Engineer: The target is a cupin fold metalloprotein of the WbuC family, with this sequence: MSRVELINQAMLAELSAGAASSPRLRKNLNFHPANESPCHRMLNALQPGTYVQPHCHTEAGKDESIVVLSGKFGCLIFDEAGKVIQACTLQAGGENSGINIPLGVFHSLVALAPDSVFFESKQGPWSPLAEHERGAWAPREGEAGWQDYLAFMLSHF

The starting binder is a nanobody, numbered sequentially along its chain: QVQLVESGGGVVQPGRSLRLSCAASGFTLSDYNSGWYRQAPGKQRELVASILPDGSIINYADSVKGRFTISRDNSKNTMYLQMNSLKPEDTAVYYCATFTVSGGKFSSYWGQGTQVTVSS

Computed backbone of the complex, before any changes:
């Protein structure tokens, strides 16, 4: 039997601590039972230093909403050539608490505070990004130059 | 030849000031996103301050707001960081950096760094 779970400060803190001890400095918690589930709902914890390659989603239903629960994020929107066309901060209780990202829109996030966590919802099933969905101008996670690209993204905040 | 050269680091007591300079050659500094970054021993490199090409957008890390000021003198192709009310936690190597996207690929240029030590 599934149980009701509260999204509370203890859950967020545990997830953020897990992110801090992860080599990628990030950790998610899925509320959906499997990658094949039709409705994905999850928490994502990022620590400062986490690199998220700019990317988009093009499959129908993969548009996504993000709502910040703790910490602070910088969100960047890119055109198809890699130019930053919008930069905004997201913070619970701040001017912007979240963002809704349409299909085909290139974006990335940076953690601006320790213990930053957001809630994310999008349609399943999970699938890996296609090559055209990755920002070709930016290094992949772990590829040479990724730290410098993260430094570039941070310069907007 | 693209080059960034930092200067102005040193050892100072808490509460004092330093001014860092970053002289650019081989490109026009004001055409690109530029900034100051710092790295303390055992810590990740962090943004301190940045200035975007039009100069109207200037960003600071929360830890330095109100104490540090970034500026750019386009006639000298030089970027500055005025650091007031220095604290021991400001001790780090300070780097200037400039970022480009050319030919569909990101590139970065960094100076060699200048040491700032704040000790009581």
């Amino acid at each position: 039997m599934s149980r009701v779970e509260l999204i509370n400060q203890a859950m967020l803190a545990e997830l953020s601590a897990g992110a801090a001890s992860s080599p990628r400095l990030r950790k998610n918690l899925n509320f959906h039972p499997a990658n094949e589930s039709p409705c994905h709902r999850m928490l994502n914890a990022l620590q400062p230093g986490t690199y998220v390659q700019p990317h988009c989603h093009t499959e129908a239903g993969k548009d996504e909403s993000i709502v910040v629960l703790s910490g602070k994020f910088g969100c960047l929107i890119f055109d198809e050539a890699g130019k930053v066309i919008q930069a905004c901060t997201l913070q619970a209780g701040g001017e912007n608490s979240g963002i809704n990202i349409p299909l085909g829109v290139f974006h990335s996030l940076v953690a601006l505070a320790p213990d930053s966590v957001f809630f994310e919802s999008k349609q399943g099933p999970w699938s890996p990004l296609a090559e055209h969905e990755r920002g070709a101008w930016a290094p992949r996670e772990g590829e040479a130059g990724w730290q410098d690209y993260l430094a570039f993204m941070l310069s907007h905040f | 030849q693209v080059q960034l050269v930092e200067s102005g680091g040193g050892v100072v007591q808490p509460g004092r000031s330093l001014r860092l300079s970053c002289a650019a050659s081989g490109f026009t500094l004001s055409d690109y996103n530029s900034g100051w970054y710092r790295q303390a021993p055992g810590k990740q490199r962090e943004l301190v301050a940045s200035i975007l090409p039009d100069g109207s957008i200037i960003n600071y890390a929360d830890s330095v707001k109100g104490r540090f000021t970034i500026s750019r003198d386009n006639s000298k192709n030089t970027m500055y960081l005025q650091m007031n009310s220095l604290k021991p936690e400001d001790t780090a190597v300070y780097y200037c950096a400039t970022f480009t996207v050319s030919g569909g690929k990101f590139s970065s240029y960094w100076g060699q760094g200048t040491q700032v030590t704040v000790s009581s």

How does it sit?

Analyst: The structures and all shifts in binding are computed, with none measured. The nanobody lies against a helix spanning target Asp148 to His156. Its framework residues Arg45 and Trp110, with Ser108 of CDR3, make polar contacts with target Asp148. CDR3 also sets Phe99 and Phe106 against the helix, while binder Asn33, Leu47, Ser50 and Asn59 gather around its far end.

Engineer: The first trial puts tyrosine in place of Asn59 in CDR2 and glutamate in place of Gly104 in CDR3. What happens?

Analyst: A large predicted loss. Asn59 hydrogen-bonds to the backbone of target His156 and rests against Phe157, while Gly104 grazes target Ala136 and Trp137. Either larger side chain might fit poorly, but the variant cannot be placed reliably, and neither change can be singled out.

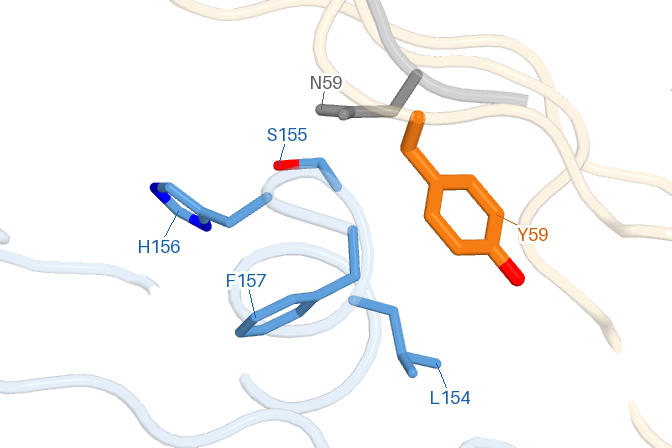
Tyrosine (orange) in place of binder Asn59 (gray), overlaid on the earlier pose, with target Leu154, Ser155, His156 and Phe157 in blue. In every panel, a dashed line is a polar contact in that particular model; the description keeps to bonds found in a majority of the models.

Engineer: What about phenylalanine in place of Gly104, alone?

Analyst: Predicted affinity decreases sharply, and no dependable binding mode emerges. Glycine's faint contacts hardly explain that. The loop may need its flexibility, or lack room for a large side chain.

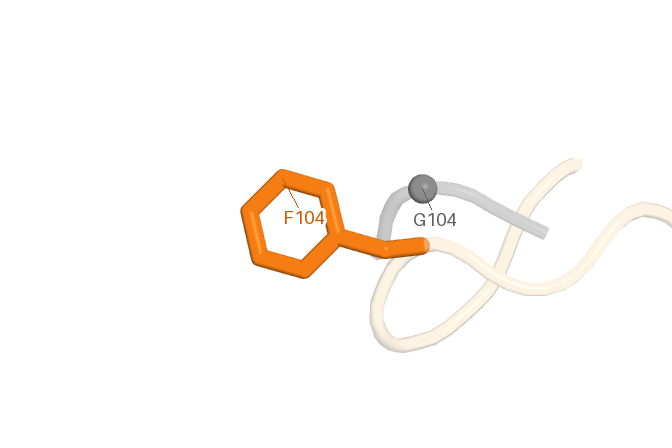
Phenylalanine in place of binder Gly104, overlaid on the earlier pose, with no target residue close enough to draw.

Engineer: And asparagine in place of Leu52 in CDR2, with valine in place of Phe99 in CDR3?

Analyst: The pair is predicted to be strongly deleterious. Leu52 has no consistent target contact, whereas Phe99 lies against target Ala151 and Phe152. That makes valine the likelier culprit, though the variant's placement is uncertain.

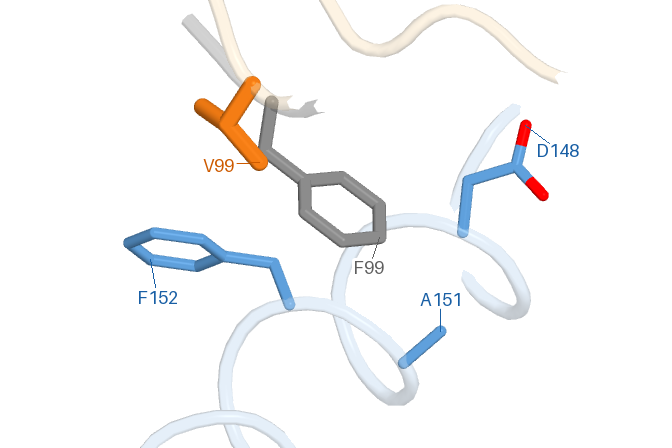
Valine in place of binder Phe99, overlaid on the earlier pose, with target Asp148, Ala151 and Phe152.

Engineer: How does valine in place of Phe99 fare by itself?

Analyst: It also gives a large predicted loss, so the change at binder position 52 isn't needed for the damage. There is no trustworthy complex to inspect, but short, branched valine probably cannot cover the hydrophobic patch that the ring reaches.

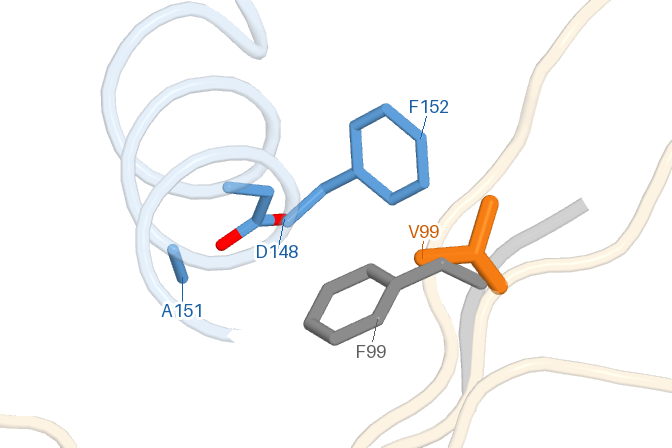
Valine alone in place of binder Phe99, overlaid on the earlier pose, beside target Asp148, Ala151 and Phe152.

Engineer: In CDR1, what comes of leucine in place of Thr28 and threonine in place of Ser34?

Analyst: Together they are predicted to be neutral. Neither position holds a lasting contact with the target before or after, which may be why the extra bulk is tolerated. The starting design remains the incumbent.

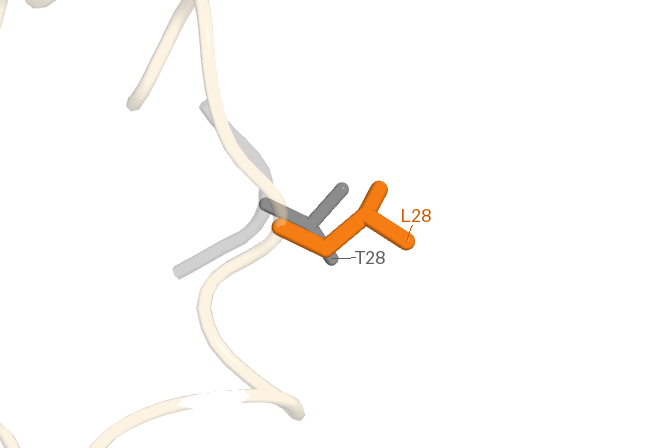
Leucine in place of binder Thr28, with no target residue near enough to show.

Engineer: How about glutamate in place of Asp54 in CDR2, plus methionine in place of Phe99?

Analyst: A predicted gain, and this becomes the incumbent. Methionine, hydrophobic and longer than valine, keeps the contacts with target Ala151 and Phe152. Neither acid at position 54 steadily touches the target. Elsewhere, binder Val101 now meets target Trp137, while binder Tyr37 loses its hydrogen bond to the backbone of target Ala151, and binder Trp110 loses contact with that alanine. This trial cannot divide the credit between the changes.

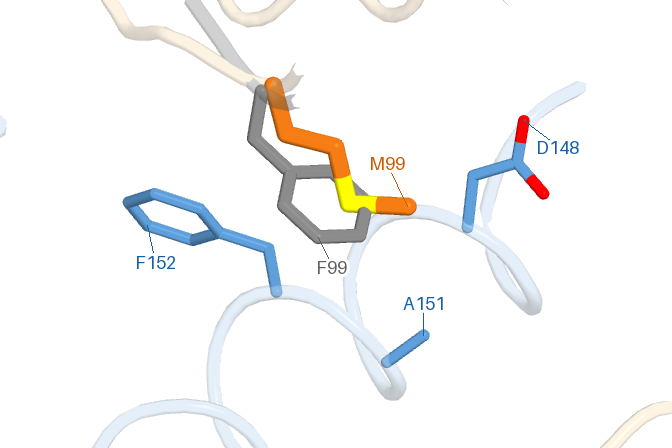
Methionine in place of binder Phe99, with target Asp148, Ala151 and Phe152.

Engineer: From there, tryptophan in place of Asn33 in CDR1 and leucine in place of Asn59?

Analyst: Predicted affinity decreases steeply. In the incumbent, Asn33 leans on target Phe152, and Asn59 hydrogen-bonds to the backbone of target Ser155 while touching Phe157. The new contacts are unresolved, but tryptophan may crowd the helix, and leucine's side chain cannot hydrogen-bond.

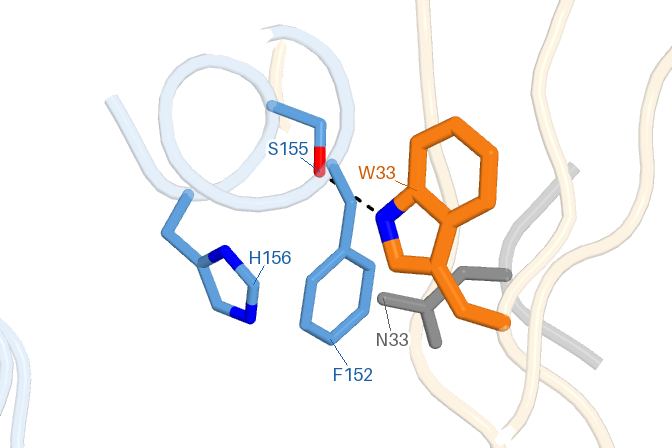
Tryptophan in place of binder Asn33, with target Phe152, Ser155 and His156.

Engineer: What of glutamine in place of Asn59, with leucine in place of Lys105 in CDR3?

Analyst: That brings a large predicted loss, with no reliable placement. Lys105 only brushes target Ala136 and Trp137, so suspicion leans toward glutamine. It keeps the amide, but its extra methylene could misalign the hydrogen bond to the target backbone.

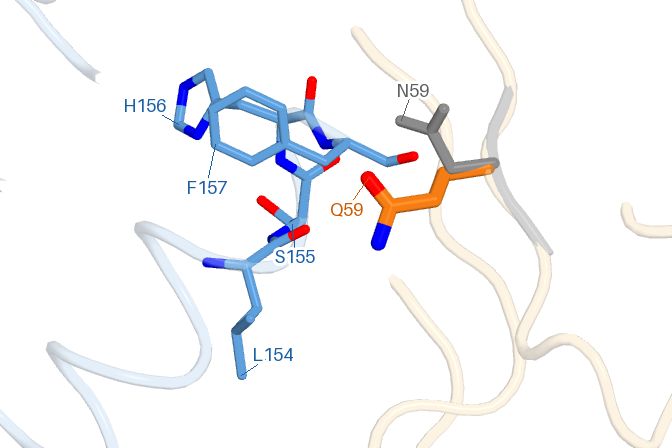
Glutamine in place of binder Asn59, overlaid on the earlier pose, with target Leu154, Ser155, His156 and Phe157.

Engineer: Suppose CDR3 takes tyrosine in place of Lys105 and leucine in place of Phe106?

Analyst: This is predicted to be strongly deleterious. Unlike the lightly engaged lysine, Phe106 nestles against target Asp148, Tyr149 and Phe152, and forms a backbone-to-backbone hydrogen bond with target Trp137. Leucine could in principle keep that bond but offers less surface. The variant's geometry is uncertain, and tyrosine may share the blame.

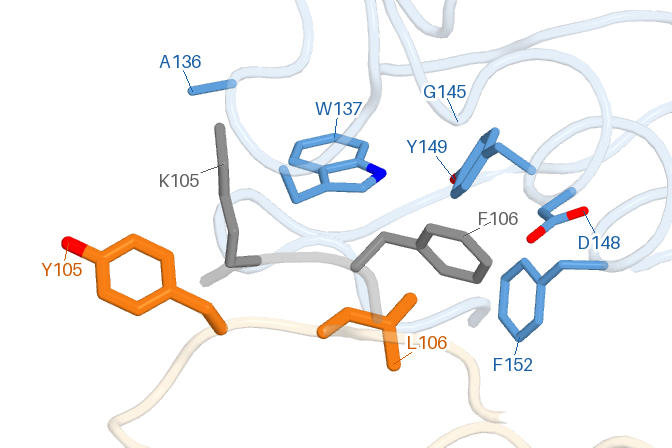
Tyrosine and leucine in place of binder Lys105 and Phe106, overlaid on the earlier pose, with target Ala136, Trp137, Gly145, Asp148, Tyr149 and Phe152.

Engineer: And asparagine in place of both Gly55 in CDR2 and Met99?

Analyst: The predicted loss is large, and no convincing complex forms. Gly55 has no regular target partner, while Met99 covers target Ala151 and Phe152. A short polar amide probably suits that patch poorly, although replacing glycine could also disturb CDR2.

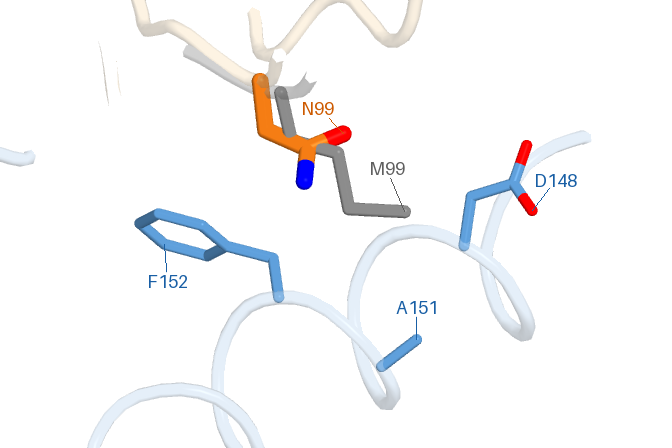
Asparagine in place of binder Met99, with target Asp148, Ala151 and Phe152.

Engineer: What does phenylalanine in place of Met99 do?

Analyst: Predicted affinity increases, giving a new incumbent. The ring covers the same target residues, Ala151 and Phe152. Binder Tyr37 and Trp110 recover their lost interactions with target Ala151, and binder Asn33 gains a hydrogen bond to target Ser155, though binder Val101 leaves target Trp137.

This design differs from the start only by Glu54. The earlier predicted gain therefore appears to belong to glutamate, for reasons the contacts don't reveal, with methionine merely tolerated.

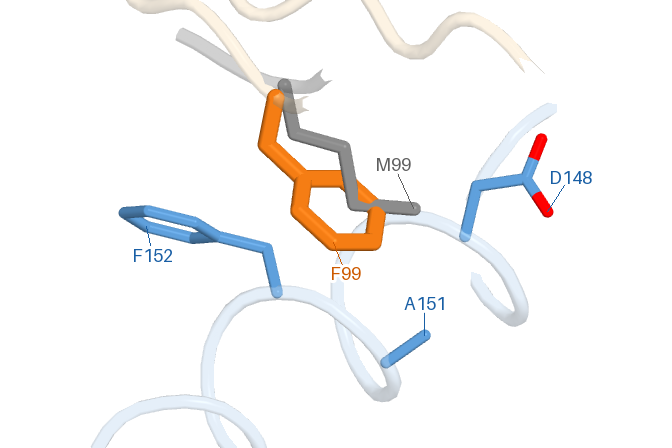
Phenylalanine in place of binder Met99, with target Asp148, Ala151 and Phe152.

Engineer: How about leucine in place of Ile57 in CDR2?

Analyst: A large predicted loss. Isoleucine has no persistent target contact, and leucine just grazes target His156, so the contacts don't account for it. Isoleucine's branching near the backbone may help shape CDR2.

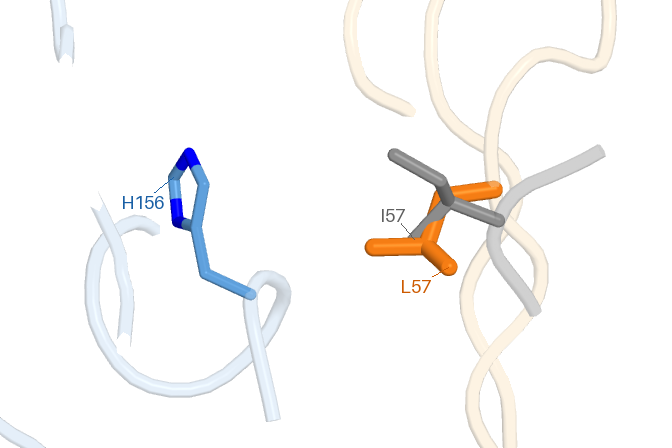
Leucine in place of binder Ile57, with target His156.

Engineer: And leucine in place of Lys105, by itself?

Analyst: It is predicted to be neutral, and the incumbent keeps lysine. Only a glancing contact with target Trp137 disappears. This strengthens the case against Gln59 in the earlier pairing, although that trial has methionine at binder position 99.

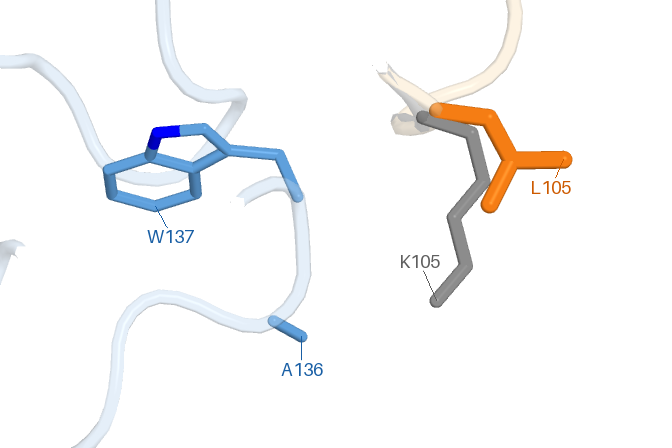
Leucine in place of binder Lys105, with target Ala136 and Trp137.

Engineer: What follows from serine in place of Asn33 and arginine in place of Ser108 in CDR3?

Analyst: Predicted affinity decreases greatly. Asn33 touches target Phe152 and hydrogen-bonds to Ser155 and His156, while Ser108 sits against target Asp148 and hydrogen-bonds to it. Serine may be too short at 33, and arginine too bulky at 108 despite its complementary charge. Without a credible model of the variant bound, both remain guesses.

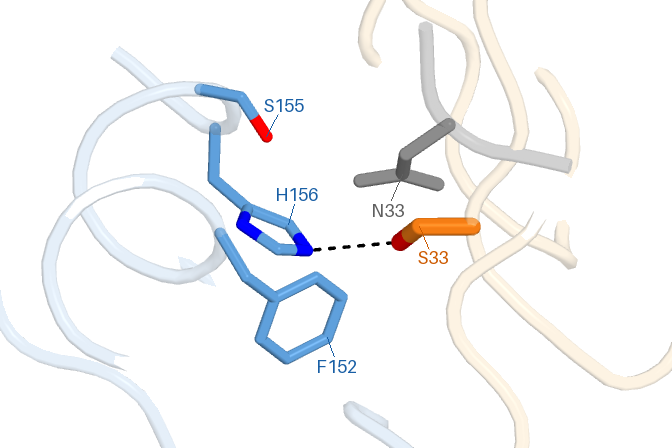
Serine in place of binder Asn33, with target Phe152, Ser155 and His156.

Engineer: What about glycine in place of Ser56 in CDR2 and arginine in place of Thr100 in CDR3?

Analyst: The pair is predicted to be beneficial and is carried forward. Neither position engages the target steadily before or after, so direct contacts offer no explanation. An effect on loop shape is possible, but neither change can be credited alone.

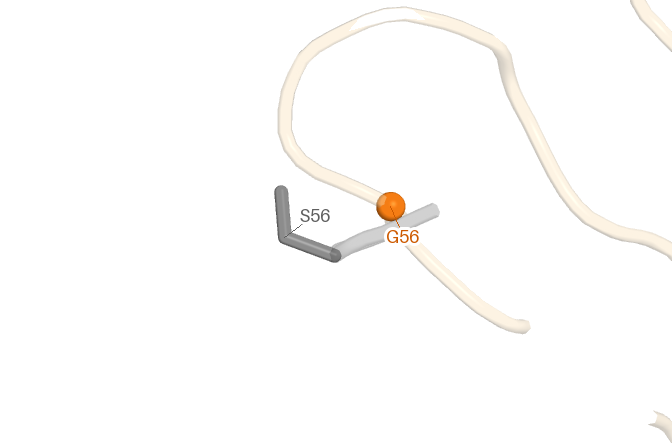
Glycine in place of binder Ser56, with no target residue close enough to appear.

Engineer: Which design is best overall?

Analyst: The one carrying Glu54, Gly56 and Arg100: QVQLVESGGGVVQPGRSLRLSCAASGFTLSDYNSGWYRQAPGKQRELVASILPEGGIINYADSVKGRFTISRDNSKNTMYLQMNSLKPEDTAVYYCATFRVSGGKFSSYWGQGTQVTVSS

It shows a large predicted gain over the start, and its interface is modelled with confidence. It retains the grip on the helix, with binder Leu52 now against target His156 and binder Val101 against target Gly82 and Phe152.

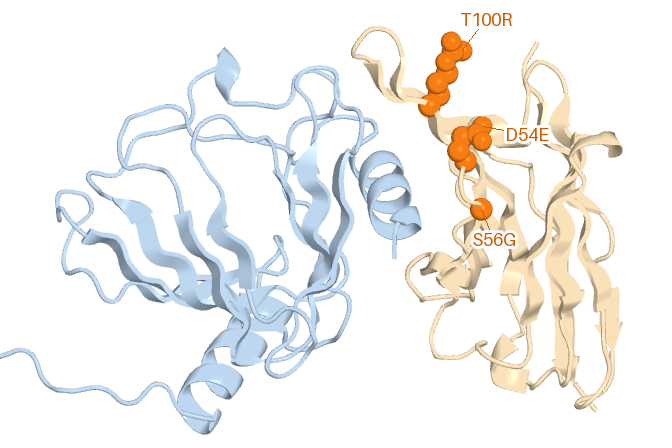
The whole final complex, with the target pale blue, the binder pale orange and the side chains that differ from the start as orange spheres.

Engineer: So what does this target want from a binder?

Analyst: The predictions favor hydrophobic cover for the middle of its helix, with polar partners at either end. On the binder, that means phenylalanine at 99, where methionine is second best and valine is strongly disfavored, and probably an aromatic ring at 106. They favor keeping binder Arg45, Ser108 and Trp110 around target Asp148, binder Tyr37 at target Ala151, and binder Asn33, Leu47, Ser50 and Asn59 around target Ser155 to Phe157. That advice rests on modelled contacts and, for 33, 59, 106 and 108, paired changes.

They argue against bulky replacements for binder Gly104 and against leucine at 57, while 105 tolerates leucine. The changes that last all lie at positions without steady target contact, so the predictions favor preserving the contact residues and exploring the loops around them with care.